# Mutational analysis of a minibinder against an actinomycete glyoxalase-family protein

The target was an actinomycete protein of the glyoxalase/bleomycin resistance protein/dioxygenase superfamily, possibly represented here by a single domain.

Target sequence: MPSPTALHHMIVLVEHRDAAAAWFVELLDLRPPWENGFFQSVQLDDELVLNFAAAPAPVEPQHYAFLVADERFDAIQARFDADGTPYQADPPGRRPGEVGAVNPDGSGRRMYFRGPSGHLLEVLTARYTDVPAGSAAG

Starting minibinder, 65 residues: GIEVEVVVEENENGYLEVFVLAELDGYDQFARYVLPPEKDVLVRTVTFTIEGETETVTVEVERQR

Co-folded model of the target and the binder:
């Protein structure tokens, strides 16, 4: 059963607001951004809005991870292979050009890459299966 | 058992990204911490659990100025 609580929106700090929003829309095949006060907003899914806000350098690099369908994962990987964007199976890049498993049983795929303002981004195709019982239900 | 590696990377703006990588039988987990350029020391303790095994690591990173 889905939780009644969801993250409704969050701010993503970037050096170049409009370019970053457009970059995410193209990466994840989302609807076009819209201007929302001082934000450039992107609807990620039915619930979450990403509010891109310009910040002066330096921007603290954050980690953002996106659950995607298999075909979108394949499309992103193919794009990166074609345009030379580096990606890797692990955050610091010990396994460049590889993808990793999401779960200990080998299920799911994940890859890491750098996005706007140096944020460490991740796409993955499966939910975690080793969530502790009871704790996850609380 | 669980193998642990610590990797520290500094970006062009002086932030240190500290990765603590844990691996068991080809499966990776990680923790990530950031030390901003105005701070000198980061100390963190993390416990990894992979397939019922646990490993606790304390990381201390000190910036040289």
């Amino acid at each position: 059963m889905p939780s009644p609580t969801a993250l409704h929106h969050m701010i993503v700090l970037v050096e170049h607001r409009d370019a970053a929003a457009a970059w995410f829309v193209e990466l994840l095949d989302l609807r076009p951004p819209w201007e929302n006060g001082f934000f450039q907003s992107v609807q990620l899914d039915d619930e979450l809005v990403l509010n891109f806000a310009a910040a002066p350098a330096p921007v603290e690099p954050q980690h953002y991870a996106f659950l995607v369908a298999d075909e979108r994962f394949d499309a992103i990987q193919a794009r990166f292979d074609a345009d030379g964007t580096p990606y890797q199976a692990d955050p610091p890049g010990r396994r460049p050009g590889e993808v990793g498993a999401v779960n200990p049983d080998g299920s799911g795929r994940r890859m890491y890459f750098r996005g706007p303002s140096g944020h460490l981004l991740e796409v993955l195709t499966a939910r975690y299966t080793d969530v502790p019982a009871g704790s996850a239900a609380g | 058992g669980i193998e642990v590696e610590v990797v520290v990377e500094e970006n062009e703006n002086g932030y240190l990204e500290v990765f603590v990588l844990a691996e068991l039988d080809g499966y990776d987990q990680f923790a990530r911490y950031v030390l901003p350029p105005e701070k000198d020391v980061l100390v963190r303790t993390v416990t990894f659990t992979i397939e019922g095994e646990t490993e606790t690591v304390t990381v201390e990173v000190e910036r040289q100025r």

The target site combined strand residues H63, R110, Y112, R114 and L120 with loop residues P58 to Q62, P91, P92, R94, P104, T129 and D130. All structures and effects were computed, and none was measured. Each variant was made from and compared with the working design, the best obtained up to that point. Mutations always refer to the binder.

## 1. R32Y

In the starting design, R32 on the binder's third strand hydrogen-bonded to the backbone of target P61 and packed against Q62 and H63. With tyrosine in its place, the modelled interface improved greatly, and this variant became the working design.

Y32 lacked the hydrogen bond but lay against target P61, Q62, H63 and L120. A broad, rigid ring probably suited this surface of proline, histidine and leucine better than a flexible, charged chain. Among other shifts, binder D28 gained a salt bridge with target R110, while binder F19 lost contact with L120.

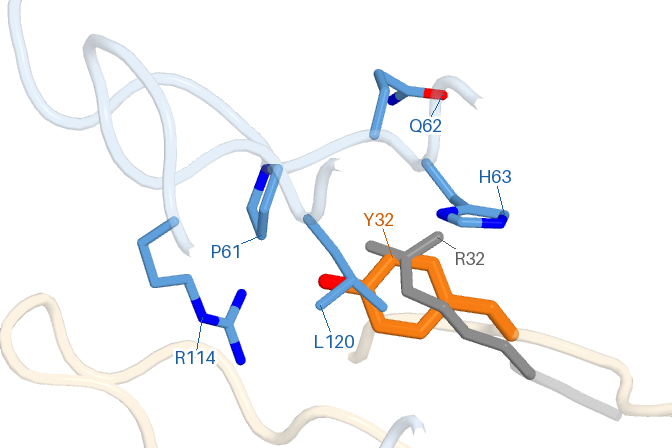
R32Y beside target P61, Q62, H63, R114 and L120, with the old side chain in gray, the new one in orange and target residues in blue. In every panel, a dashed line is a polar contact in that particular model; some don't hold up in repeat predictions, and the text doesn't count them.

## 2. F19I

F19, on the binder's second strand, rested on target P91 and P92 and was changed to isoleucine. The predicted effect was negative.

I19 still reached both prolines, so no lost partner explained the result. Aromatic faces stack well on proline rings, and a smaller, branched side chain may have covered them less closely.

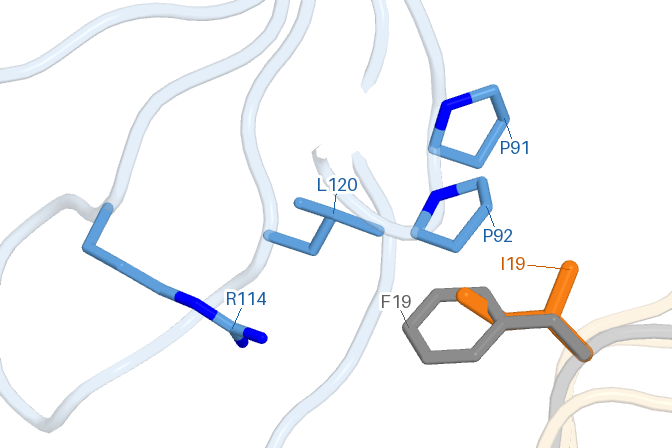
F19I with target P91, P92, R114 and L120.

## 3. L21A and Y32L

This variant shortened binder L21, which touched target P92, and replaced Y32, which lay across target P61 to H63 and L120. The pair was predicted to be severely damaging.

No reliable binding arrangement emerged, so new contacts could not be assigned. Removing nonpolar surface from two parts of the interface was a plausible cause, although the share of each mutation was unknown.

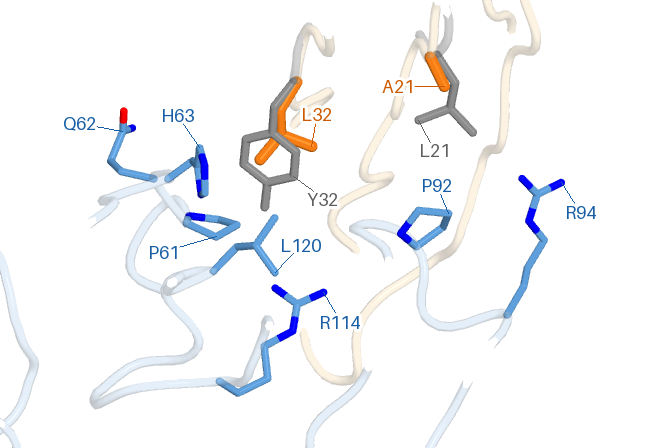
L21A and Y32L overlaid on the working design's pose, with target residues including P61, H63, P92 and L120.

## 4. F19D and F30R

Two binder phenylalanines were exchanged for charged residues: F19, over target P91 and P92, and F30, on the third strand against target H63, P91 and Y112. The variant was expected to be a far weaker binder.

Its position on the target could not be modelled with confidence. Charged groups are costly to remove from water, and this largely nonpolar patch probably offered little compensation.

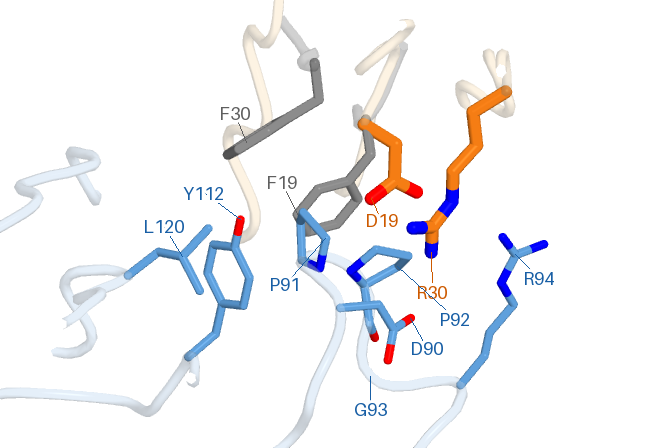
F19D and F30R overlaid on the working design's pose, with target residues including P91, P92, Y112 and L120.

## 5. E5R

E5, on the binder's first strand, formed a salt bridge with target R94. Reversing its charge was predicted to be deleterious.

R5 sat close to R94, so an attraction had likely become a repulsion. Binder Y27 also lost its contact with target D130.

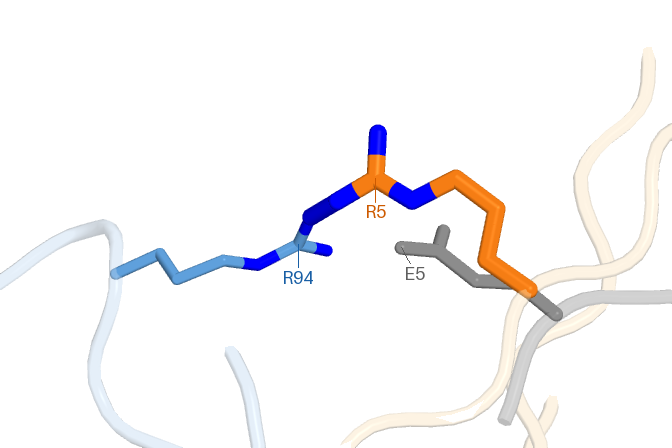
E5R next to target R94.

## 6. F19T and F30L

Threonine replaced binder F19 at target P91 and P92, and leucine replaced F30 at target H63, P91 and Y112. The predicted effect was strongly negative.

The binder was left without a dependable placement. Neither new residue carried a charge, which suggested that this patch needed the size or flatness of at least one of the rings.

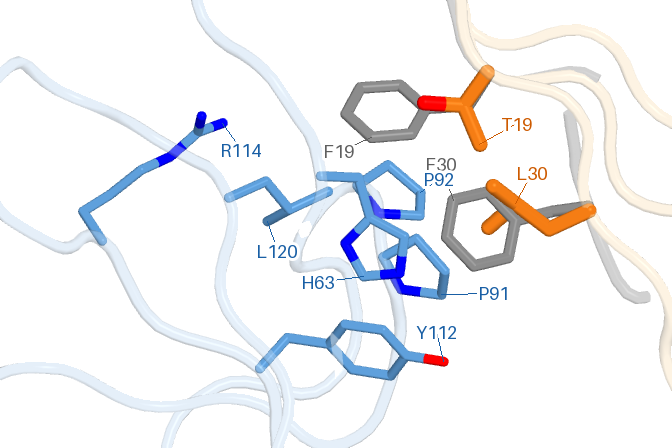
F19T and F30L overlaid on the working design's pose, with target residues including H63, P91, P92 and Y112.

## 7. Y15F and E51A

Y15, on the binder's second strand, lay along target P58 to P61 and hydrogen-bonded to the P58 backbone. Binder loop residue E51 only grazed target D130. Changing them to phenylalanine and alanine was predicted to be beneficial, and both mutations entered the working design.

F15 kept the packing from P58 to P61 without the hydrogen bond, while A51 formed a backbone hydrogen bond to D130. The gain may have come from a more nonpolar ring against the prolines, from removing a negative charge near D130, or from both.

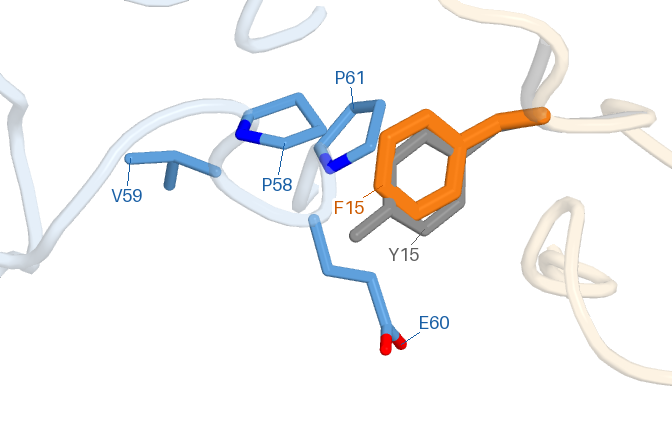
Y15F along target P58, V59, E60 and P61.

## 8. L24K

L24, on the binder's second strand, had no consistent contact with the target. Lysine here was predicted to be neutral, and the working design kept leucine.

K24 found no steady partner either, as expected for a position outside the interface.

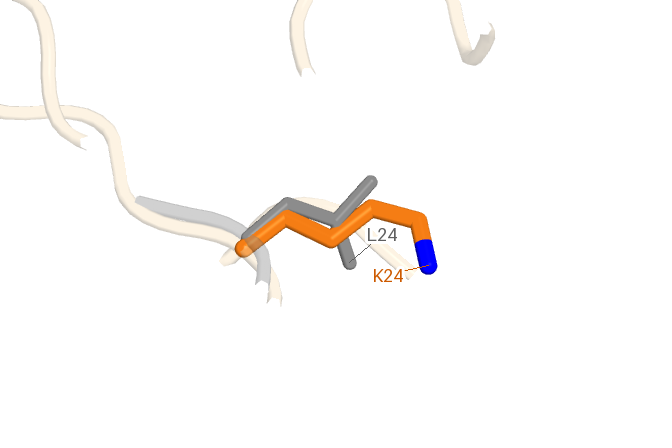
L24K, with no target residue near enough to be drawn.

## 9. L21I and D25E

Binder L21 packed against target P92, and loop residue D25 brushed target P104. When both received conservative replacements, the modelled interface deteriorated.

I21 still touched P92, whereas E25 had no stable contact. Binder Y27 traded target D130 for V102, and binder Y32 lost target P61. These shifts suggested a less favorable seating of the binder, but neither mutation could be singled out.

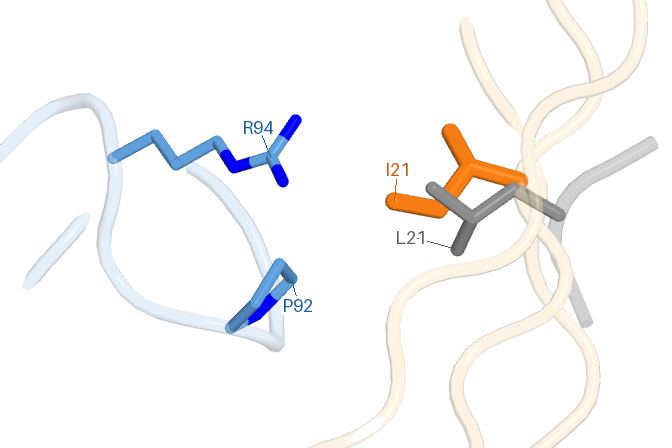
L21I near target P92 and R94.

## 10. F30L and Y32N

These mutations altered neighboring rings on the binder's third strand. F30 now contacted target H63, P91, Y112 and L120, and Y32 covered target P61 to H63 and L120. Together, the changes were predicted to be highly deleterious.

No trustworthy complex was obtained. The rings had shared H63 and L120, and two smaller side chains, one of them polar, probably left that surface poorly covered.

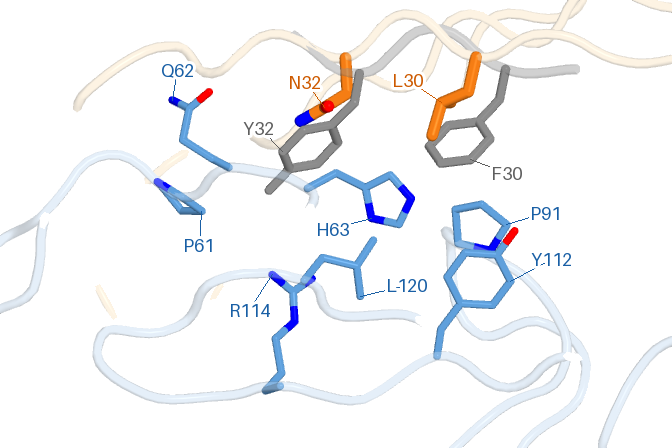
F30L and Y32N with target residues including P61, H63, P91, Y112 and L120.

## 11. A51I

Binder A51, whose backbone hydrogen-bonded to target D130, was enlarged to isoleucine. The mutation was predicted to be tolerated but brought no clear gain and was not retained.

I51 made only glancing contact with D130. The hydrogen bond therefore appeared to contribute little.

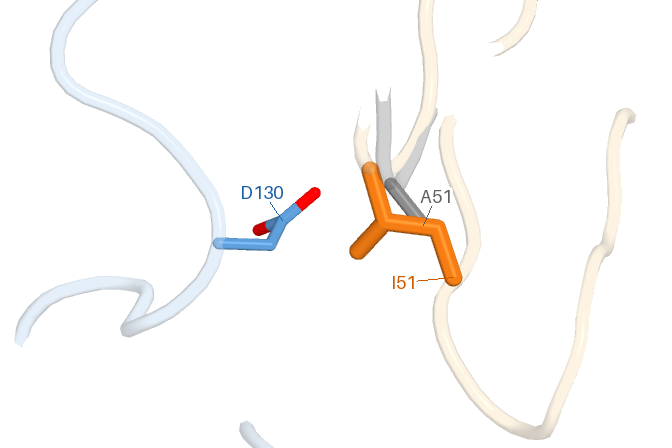
A51I beside target D130.

## 12. G26F and F30I

Binder loop residue G26, in marginal contact with target P104, became phenylalanine. F30, against target H63, P91, Y112 and L120, became isoleucine. The modelled interface deteriorated sharply.

The binder shifted on the target. F26 packed against target N103 and P104, but I30 had no steady contact, binder Y27 lost P104 and D130, and binder Y32 lost P61. A ring at the edge apparently did not replace one at the center, and its bulk may itself have displaced the binder.

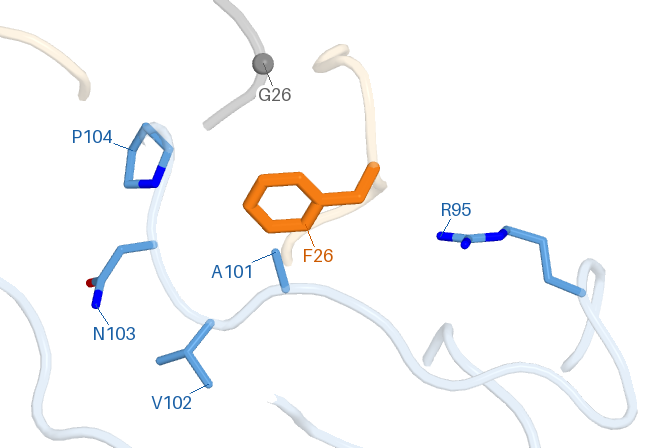
G26F near target residues including V102, N103 and P104, with the earlier binder laid onto the new pose.

## 13. D28N and F30W

D28, on the binder's third strand, paired with target R110 and was changed to uncharged asparagine. F30, on target H63, P91, Y112 and L120, was enlarged to tryptophan. This variant was expected to be a weaker binder.

W30 kept the same partners, but N28 made no lasting contact. Binder Y32 lost target P61 and A51 lost its bond to D130, although binder E9 gained contacts with target P92 and G93. The missing salt bridge, crowding by the larger ring, or both could have been responsible.

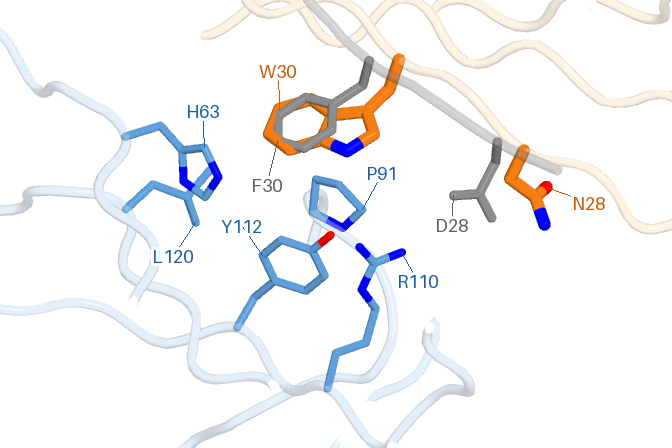
D28N and F30W with target H63, P91, R110, Y112 and L120.

## 14. E62R

E62, on the binder's fifth strand, did not consistently touch the target. Reversing its charge had essentially no predicted effect, and the working design was unchanged.

R62 also stayed clear of the target. Unlike position 5, this position had no charged target partner to lose or repel.

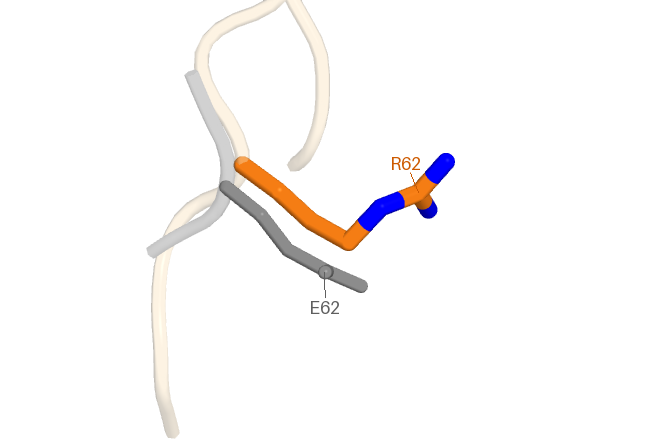
E62R, with no target residue within drawing range.

## 15. Y32V

Binder Y32, spanning target P61, Q62, H63 and L120, was replaced by valine alone. The predicted effect was large and negative.

V32 retained only a faint contact with H63. Valine is hydrophobic and well suited to strands, but it was probably too short to reach across this surface.

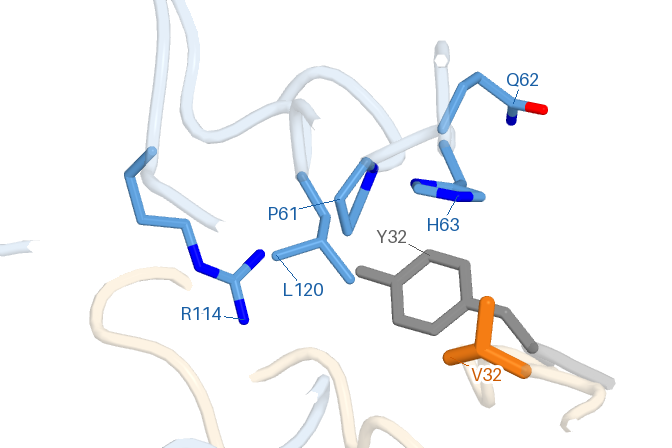
Y32V facing target P61, Q62, H63, R114 and L120.

## 16. V7W and P36N

V7, on the binder's first strand, packed against target P92, and binder loop residue P36 lightly touched target E60. Tryptophan and asparagine at these positions were predicted to be very damaging.

W7 reached target R94 as well as P92, and N36 remained marginal at E60. Binder Y32 lost target P61, and A51 lost its bond to D130. These changes did not readily explain so large a decline, though the bulky ring or the loss of proline's rigidity may have disturbed the fit.

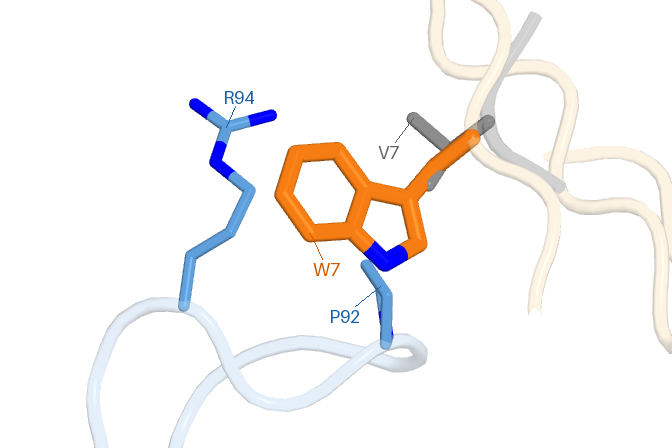
V7W with target P92 and R94.

## 17. Y32Q and A51N

Polar amides replaced binder Y32, on target P61 to H63 and L120, and A51, whose backbone bonded to target D130. The variant was expected to bind much more weakly.

Q32 merely skimmed H63 and L120, and N51 had no steady contact. Binder F19 regained target L120, among other small gains, without making up the difference. Loss of the ring was the likelier cause, given the earlier single mutations at both positions, although neither amide was tested alone.

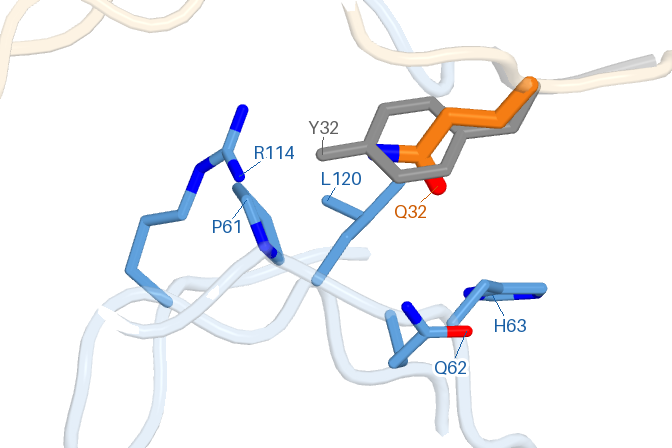
Y32Q facing target P61, Q62, H63, R114 and L120.

## Final design and requirements of the site

The best design was variant 7, carrying Y15F, R32Y and E51A. Its interface was modelled with confidence, and it was predicted to be a far stronger binder than the starting design.

Final sequence: GIEVEVVVEENENGFLEVFVLAELDGYDQFAYYVLPPEKDVLVRTVTFTIAGETETVTVEVERQR

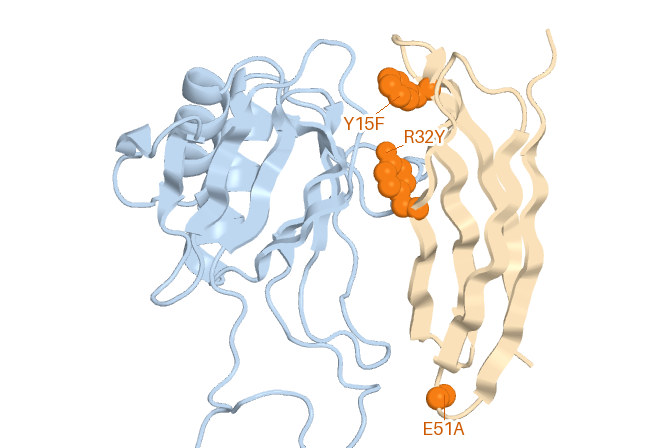
The final complex, with the target in pale blue, the binder in pale orange and side chains differing from the start as orange spheres.

The predictions favored a binder sheet presenting aromatic rings to the target's prolines and adjoining strands. The clearest case was tyrosine at binder position 32, across target P61 to H63 and L120. Phenylalanine was preferred to isoleucine at position 19, over target P91 and P92. Every variant replacing F30, on target H63, P91, Y112 and L120, fared worse, although each carried a second mutation. Binder F15 covered target P58 to P61, while V7 and L21 supplied aliphatic packing on P92.

Around this core, acidic binder residues met target arginines: E5 with R94, D28 with R110 and E17 with R114. Only the first pairing was tested in isolation, and the last was never mutated. Position 51 accepted alanine or isoleucine, and positions 24 and 62 tolerated a positive charge.

The predictions argued against smaller, polar or charged replacements for the central rings and against a positive charge facing target R94. Variants adding bulk at binder position 7 or 26 also fared poorly, with second mutations present, despite reaching additional target residues.